Researcher: A tryptophan stands out on one helix of this site, near a loop carrying an isoleucine and a histidine. The target is 6,7-dimethyl-8-ribityllumazine synthase from an Armatimonadota bacterium.

Its sequence is: MSPKIEAVLNAEGFRLPIVASRWNEFVTNQLVEGAARALRMHGLQDPEVVWVPGTWEIPIVAHRLLEEGADGVVCVGCILQGATIHATQLSNAVAAALADLSLRMAKPITWGVLTCATQEEAIERAGMKMGNKGEEAALALVEVVCLRKGRTTHA

The starting design, a 75-residue minibinder, is: SDKEKLKEKLQEQYDEAKEIYAELEAEADEINAELKESKDDKEKEELEEELQEKLQQIQDMAKEGIKIGIELWSV

Structure prediction before any mutation:
């Protein structure tokens, strides 16, 4: 049986801001609440939330937060494809920028941005029937930061 | 100062990138509209190829614009 290294999910003492785009503010508010709730449940009492005009600005702000000492960033937002055929291209560019940034700075960034065809689908993934993508992204962030910082057990 | 001149140059490049991005989006919307009105299978295939090229240009311009923006906010 291979040894296992598992994170002890404890975000106390870390700075893990939430970067949120305003494009679909109703849905994104739900994603922020889910992320903030996950962070609070794991010891980060007062999660920091930074709102940006759109997804274009997410990597720009995430970069600054990491430079200023954040231990990681969770990004949330909602892009609806129904009104535009180029939403996926922007999402891809932003995700690529965040992946590159995370590697260059050696700090985790997690992605809780929905790309959905309709508002109804987005609502379902922001805390209705399909869970909360912001909560999932924040939990992933806590796990990765804990692994990076050695808050772990060996089984 | 040199820092202020660099910031002004980057701001101009950032604004230009966003303008070019918007133009590409408009062009993609025009191609898509033409695609939806087409009734010829060969014409549809050609328009689909043109649309995919434009969408790639949009993605590349967004990547470049974001890169400029990151540099701008680091000055």
């Amino acid at each position: 049986m291979s040894p296992k290294i598992e994170a002890v999910l404890n975000a106390e003492g870390f700075r893990l801001p939430i970067v949120a785009s305003r494009w679909n503010e109703f849905v994104t508010n739900q994603l922020v609440e889910g992320a903030a709730r996950a962070l609070r449940m794991h010891g980060l009492q007062d999660p920091e939330v930074v709102w940006v005009p759109g997804t274009w600005e997410i990597p720009i702000v995430a970069h600054r937060l990491l430079e200023e000492g954040a231990d990681g960033v969770v990004c949330v937002g909602c892009i609806l494809q129904g009104a535009t055929i180029h939403a996926t291209q922007l999402s891809n560019a932003v995700a690529a920028a965040l992946a590159d940034l995370s590697l260059r700075m050696a700090k985790p960034i997690t992605w809780g941005v929905l790309t959905c065809a309709t508002q109804e689908e987005a609502i379902e993934r922001a805390g209705m029937k399909m869970g909360n993508k912001g909560e999932e992204a924040a939990l992933a962030l806590v796990e990765v930061v804990c692994l990076r910082k050695g808050r772990t057990t060996h089984a | 100062s040199d820092k202020e001149k660099l910031k002004e140059k980057l701001q101009e490049q950032y604004d230009e990138a966003k303008e070019i991005y918007a133009e590409l989006e408009a062009e993609a919307d025009e191609i898509n509209a033409e695609l939806k009105e087409s009734k010829d299978d060969k014409e549809k295939e050609e328009l689909e190829e043109e649309l995919q090229e434009k969408l790639q240009q949009i993605q590349d311009m967004a990547k470049e614009g974001i890169k400029i923006g990151i540099e701008l906010w680091s000055v």

Modeller: The binder lays two helices across that site. All structures and shifts in binding here come from computation, not experiment. Each variant is built on, and compared with, the best design so far, called the template.

Researcher: What do Lys18→Arg and Gln59→Glu do in the binder?

Modeller: Lys18 lies against the target's Trp56 and forms a salt bridge with its Glu57, while Gln59 touches target Gln89 and hydrogen-bonds to Asn92. Predicted binding is improved, and this becomes the template. Arg18 keeps both interactions. Glu59 keeps its neighbours but loses the hydrogen bond, and binder Asp29 loses one to target His86. These contacts don't explain the gain.

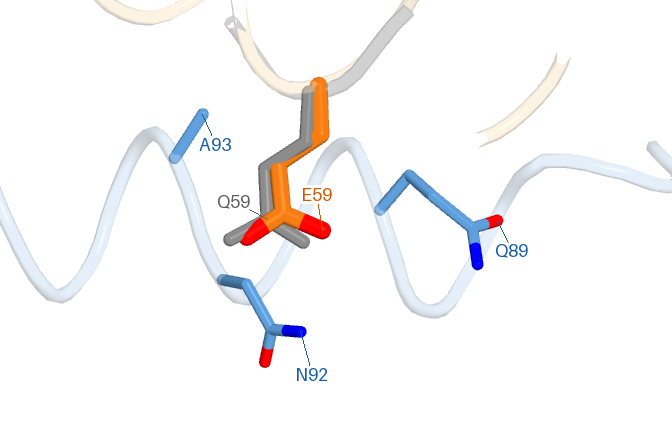
Gln59→Glu beside target Gln89, Asn92 and Ala93, with the old side chain gray, the new one orange and target residues blue. The close-ups each come from a single predicted structure, whose polar contacts are dashed; the text follows the consensus of the predictions, so the two can differ.

Researcher: What about Tyr21→Leu, Leu55→Tyr and Ala62→Phe?

Modeller: Tyr21 and Ala62 both touch target Trp56, and Tyr21 hydrogen-bonds to His86. Leu55 rests on the target's Ile85, His86 and Gln89. This variant is far less likely to bind, by the model, and has no reliable placement. Two new aromatic rings may crowd the interface.

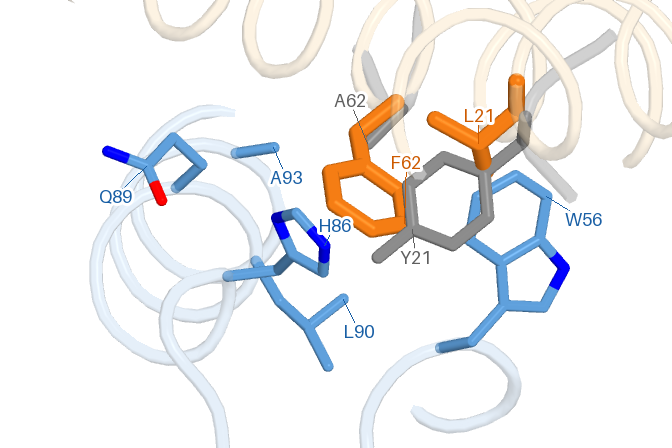
Ala62→Phe and Tyr21→Leu near target Trp56, His86 and Leu90.

Researcher: And Tyr21→Asp, Leu55→Met and Glu59→Arg?

Modeller: The old residues span the target from Trp56 across the Ile85 loop to Gln89 and Asn92. Predicted binding is weaker. Asp21 still reaches Trp56 and bonds to His86, but Met55 leaves His86, and Arg59 bonds to Gln89 while leaving Asn92. Binder Glu25, Lys63 and Ile66 also lose contacts, which may outweigh the gains nearby.

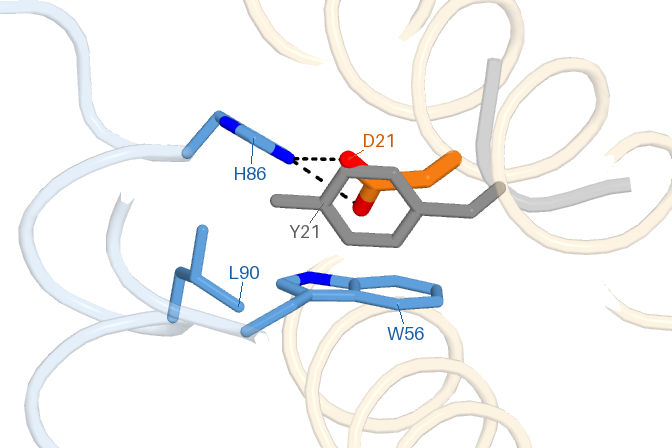
Tyr21→Asp with target Trp56, His86 and Leu90.

Researcher: How does Lys9→Arg fare?

Modeller: Lys9, on the first helix, has no lasting contact with the target. Predicted binding is unchanged. Arginine keeps the charge and also stays out of the interface.

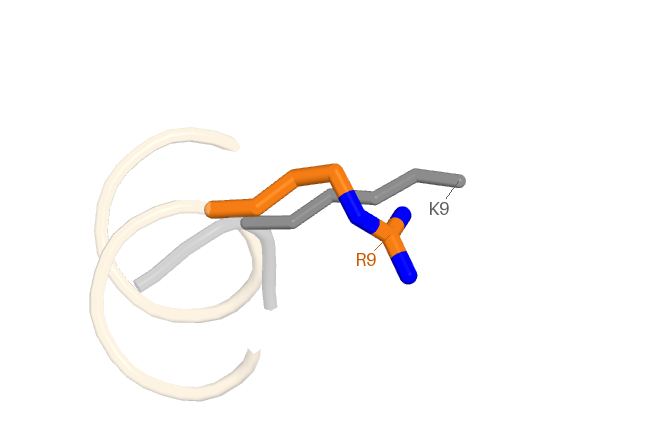
Lys9→Arg, with no target residue close enough to show.

Researcher: What happens with Tyr14→Asp?

Modeller: Tyr14 hydrogen-bonds to target Trp56 and leans on Ile60. The variant is about as likely to bind, by the model. Asp14 holds neither contact, and binder Ala62 slips off Trp56, so these interactions seem dispensable in this template.

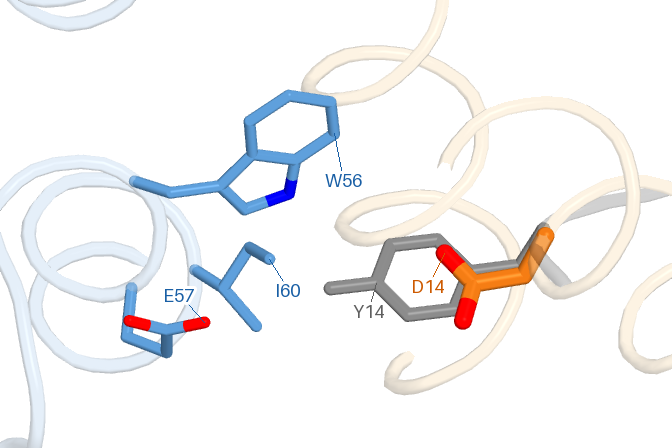
Tyr14→Asp with target Trp56, Glu57 and Ile60.

Researcher: And Asp2→Ala?

Modeller: Asp2 sits at the start of the first helix without a regular target partner. Predicted binding stays level. Alanine finds no partner either, so the charge probably matters little.

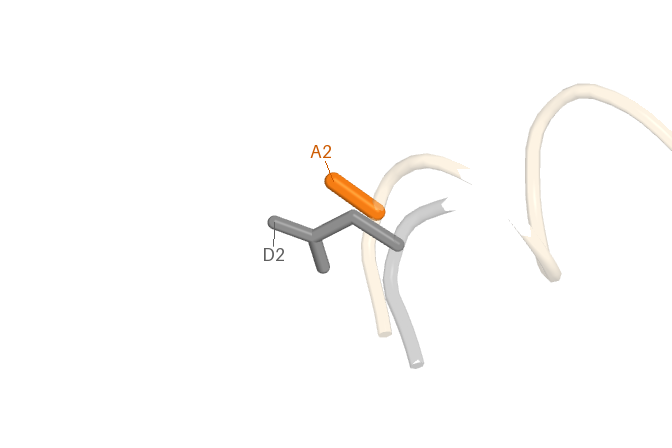
Asp2→Ala, with no target residue in range.

Researcher: What does Tyr21→Val do alone?

Modeller: It removes the ring that meets target Trp56 and the hydrogen bond to His86. Predicted binding is about the same, so the template keeps tyrosine. Val21 still touches Trp56. Binder Asp29 bonds to His86 in place of Glu25, and Ile58 gains target Gln89 as Leu55 loses Ile85, so the shifts may cancel.

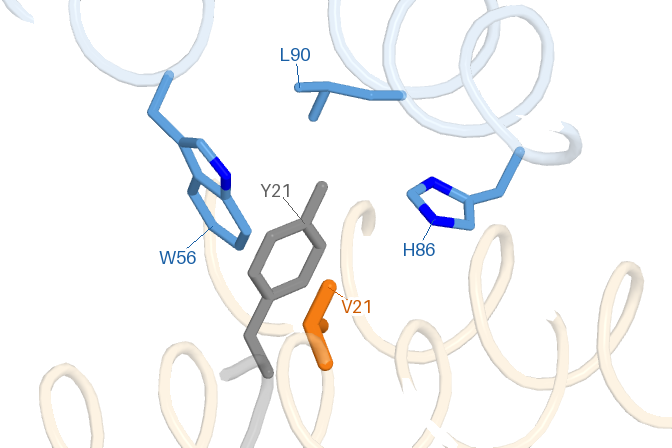
Tyr21→Val with target Trp56, His86 and Leu90.

Researcher: And Tyr21→Ile with Ala28→Thr?

Modeller: Tyr21 bridges target Trp56 and His86, while Ala28 only grazes Ile85. The pair is predicted to diminish binding. Ile21 retains Trp56 and Thr28 brushes the loop, but binder positions 21 and 25 both lose their hydrogen bonds to His86. Unlike with valine, no replacement bond appears, which could account for the difference.

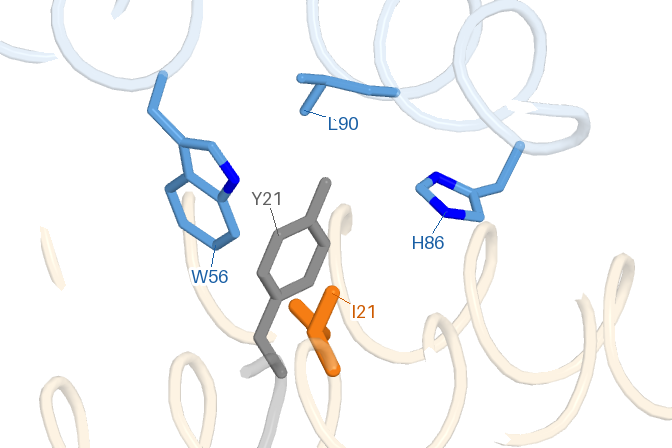
Tyr21→Ile with target Trp56, His86 and Leu90.

Researcher: What about Arg18→Met?

Modeller: Arg18 lies along target Trp56 and pairs with Glu57. Predicted binding is reduced. Methionine preserves the tryptophan contact but cannot form a salt bridge, which suggests that the positive charge contributes here.

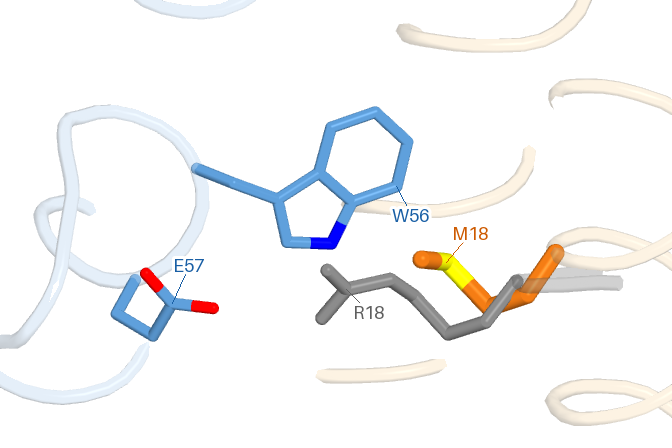
Arg18→Met with target Trp56 and Glu57.

Researcher: How do Tyr14→Phe, Ala28→Lys and Leu51→Met do together?

Modeller: Tyr14 contacts target Trp56 and Ile60, and the other two just skim Ile85. Predicted binding is much weaker, with no dependable complex to inspect. Since losing Tyr14 alone is tolerated, a long lysine beside the loop is one suspect, though its effect isn't isolated.

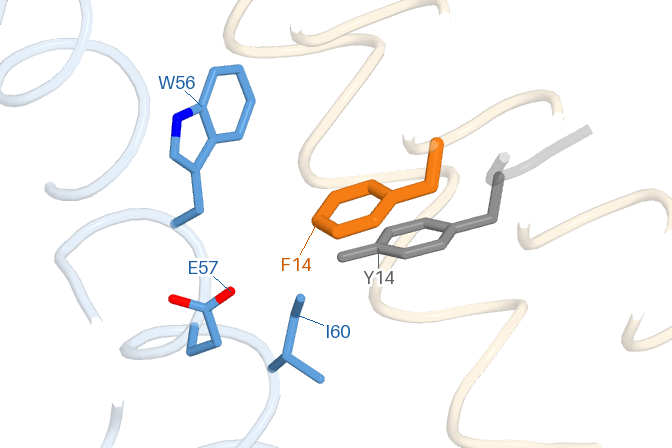
Tyr14→Phe with target Trp56, Glu57 and Ile60.

Researcher: And Tyr21→Asn?

Modeller: A small amide replaces the tyrosine between target Trp56 and His86. Predicted binding is essentially unchanged. Asn21 touches Trp56 without bonding to His86, binder Ala17 joins it on the tryptophan, and Ile70 loses target Pro59. Position 21 apparently needs no aromatic ring.

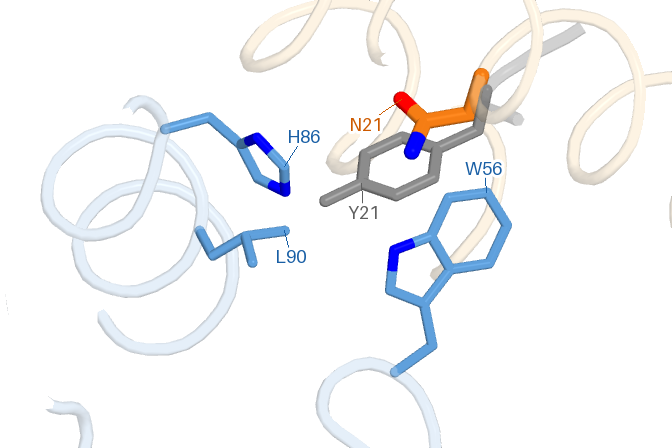
Tyr21→Asn with target Trp56, His86 and Leu90.

Researcher: What comes of Glu25→Thr, Ala62→Ile and Trp73→Met?

Modeller: Glu25 hydrogen-bonds to target His86, Ala62 touches Trp56, and Trp73 rests on Ile60. This variant is more likely to bind, by the model, and becomes the template. Thr25 touches His86 without the bond, Ile62 reaches target Trp56, Leu90 and Ala93, and Met73 meets Ile60 and Arg64. Isoleucine plausibly fills a hydrophobic hollow that alanine leaves open, but the credit belongs to the three as a set.

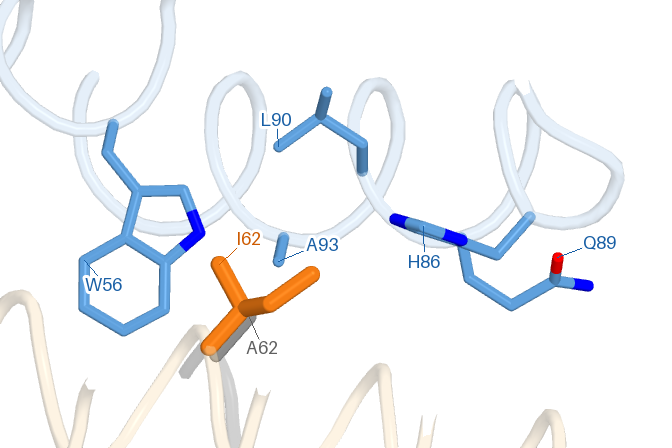
Ala62→Ile among target Trp56, Leu90 and Ala93.

Researcher: What about Tyr21→Met, Leu55→Tyr and Glu59→Gly?

Modeller: Tyr21 contacts target Trp56 and His86, Leu55 covers Ile85, His86 and Gln89, and Glu59 touches Gln89. Predicted binding is sharply reduced, and the binder's position becomes uncertain. Tyrosine may be too bulky at 55, and glycine tends to destabilize a helix.

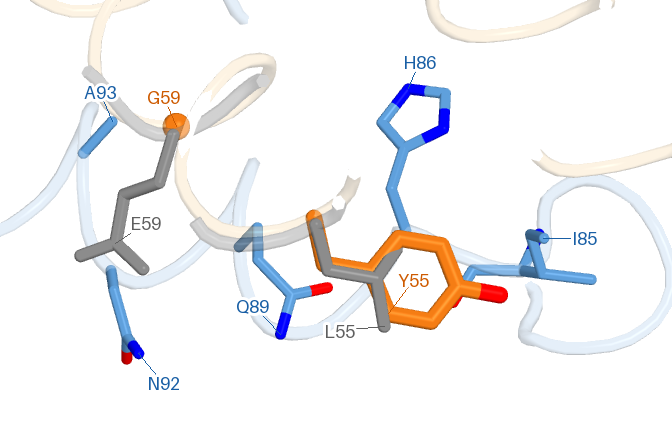
Leu55→Tyr and Glu59→Gly laid onto the template's pose, near target Ile85, His86, Gln89 and Asn92.

Researcher: And Asn32→Asp with Glu37→Ala?

Modeller: Asn32 sits against target Ile85, while Glu37 has no persistent contact. Predicted binding holds steady, and neither substitution is kept. Asp32, similar in shape to asparagine, still meets Ile85, and Ala37 stays clear.

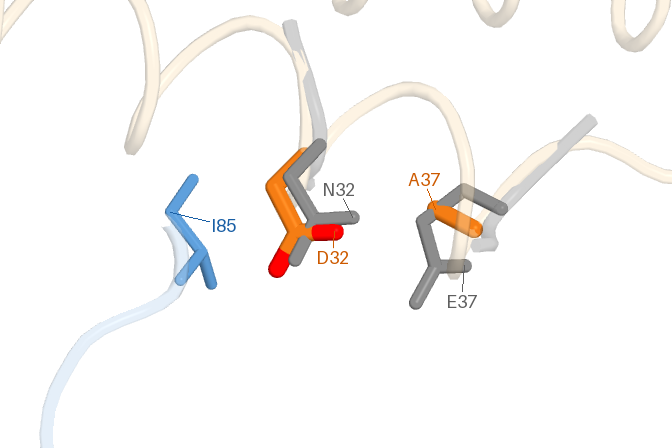
Asn32→Asp and Glu37→Ala with target Ile85.

Researcher: How about Leu55→Asn and Met73→Gln?

Modeller: Leu55 lies on the target's Ile85, His86 and Gln89, and Met73 on its Ile60 and Arg64. The pair is predicted to diminish binding greatly, leaving no trustworthy arrangement. Polar amides probably make poor substitutes for hydrophobic side chains against those isoleucines.

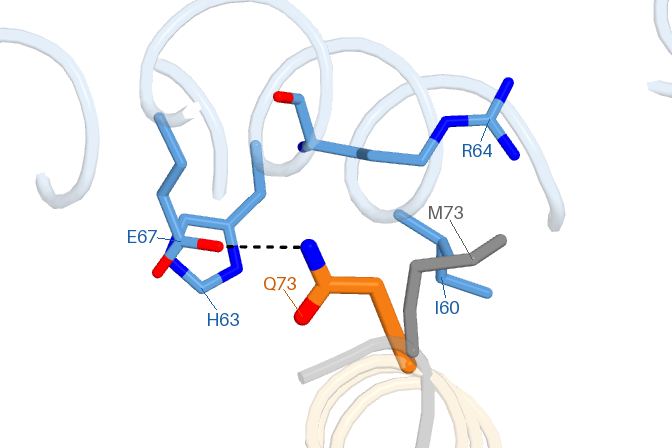
Met73→Gln with target Ile60, His63, Arg64 and Glu67.

Researcher: What does Ser38→Ala do?

Modeller: Ser38 is in the binder's connecting loop, off the interface. Predicted binding is unaffected, presumably because alanine doesn't engage the target either.

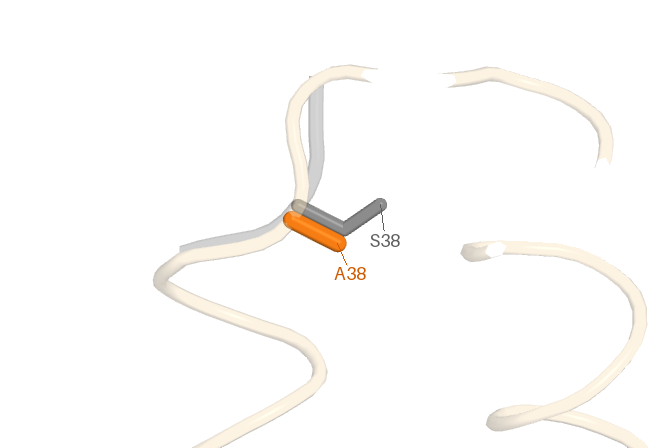
Ser38→Ala, with no target residue nearby.

Researcher: And Tyr21→Val on the current template?

Modeller: Here Tyr21 presses on target Trp56 and His86, with a hydrogen bond to the latter. Predicted binding is stronger, and valine joins the template. Val21 touches only Trp56, but binder Thr25 now bonds to His86, Ala28 settles on target Ile85 and Glu59 regains Asn92, although Leu55 leaves His86. The same substitution is neutral on the earlier template, so a smaller residue may allow a closer fit once Thr25, Ile62 and Met73 are present.

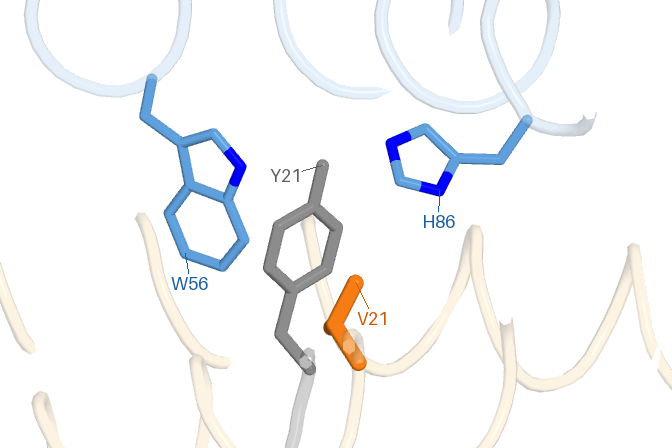
Tyr21→Val with target Trp56 and His86.

Researcher: What about Asn32→Ala, Lys63→Leu and Ser74→Trp?

Modeller: Asn32 contacts target Ile85, Lys63 contacts Ala93, and Ser74 hardly reaches the target's His63 and Glu67. The variant is less likely to bind, by the model. Trp74 lies against both of those and hydrogen-bonds to the histidine, but Ala32 nearly loses Ile85, and Leu63 shifts to target Ala97. The added contacts may not make up for those given up.

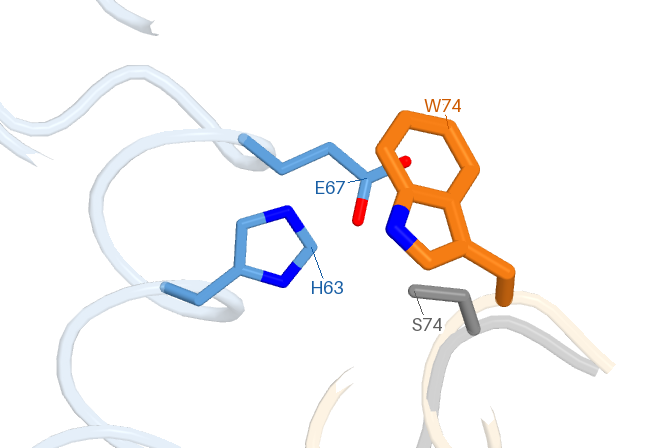
Ser74→Trp with target His63 and Glu67.

Researcher: Which design is best overall?

Modeller: The template carrying Lys18→Arg, Tyr21→Val, Glu25→Thr, Gln59→Glu, Ala62→Ile and Trp73→Met. Its predicted binding is far stronger than the starting design's, and its interface is modelled with confidence.

Its sequence is: SDKEKLKEKLQEQYDEAREIVAELTAEADEINAELKESKDDKEKEELEEELQEKLQQIEDMIKEGIKIGIELMSV

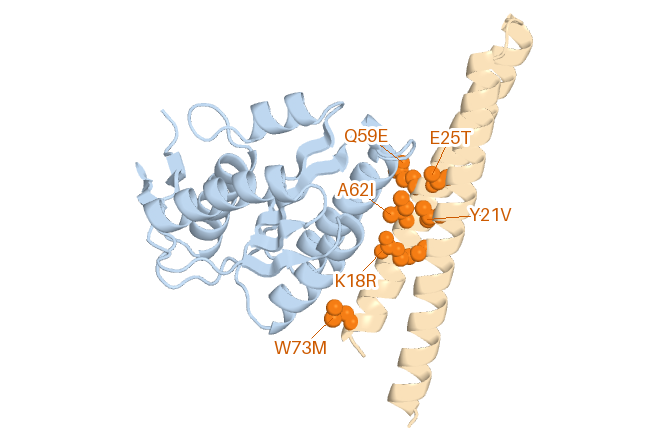
The whole final complex, with the target pale blue, the binder pale orange and side chains that differ from the start as orange spheres.

Researcher: So what does this target want from a binder?

Modeller: The predictions favor surrounding target Trp56 with a compact residue such as valine at binder position 21, isoleucine at 62, and a positive side chain at 18 that also pairs with target Glu57. Binder Tyr14 sits there too, but appears replaceable on an earlier template.

They also favor an aliphatic face on the second helix: Leu55 on target Ile85 and Gln89, Ile58 on His86, Ile66 on Pro59 and Val94, and Ile70 and Met73 around Ile60. From the first helix, Thr25 gives target His86 a hydrogen-bond partner, while the modestly sized Ala28 and Asn32 fit against Ile85.

The predictions argue against removing the charge at 18. Less certainly, because these substitutions come only in combinations, they disfavor aromatic rings at 55 and 62, polar amides at 55 and 73, lysine at 28 and glycine at 59.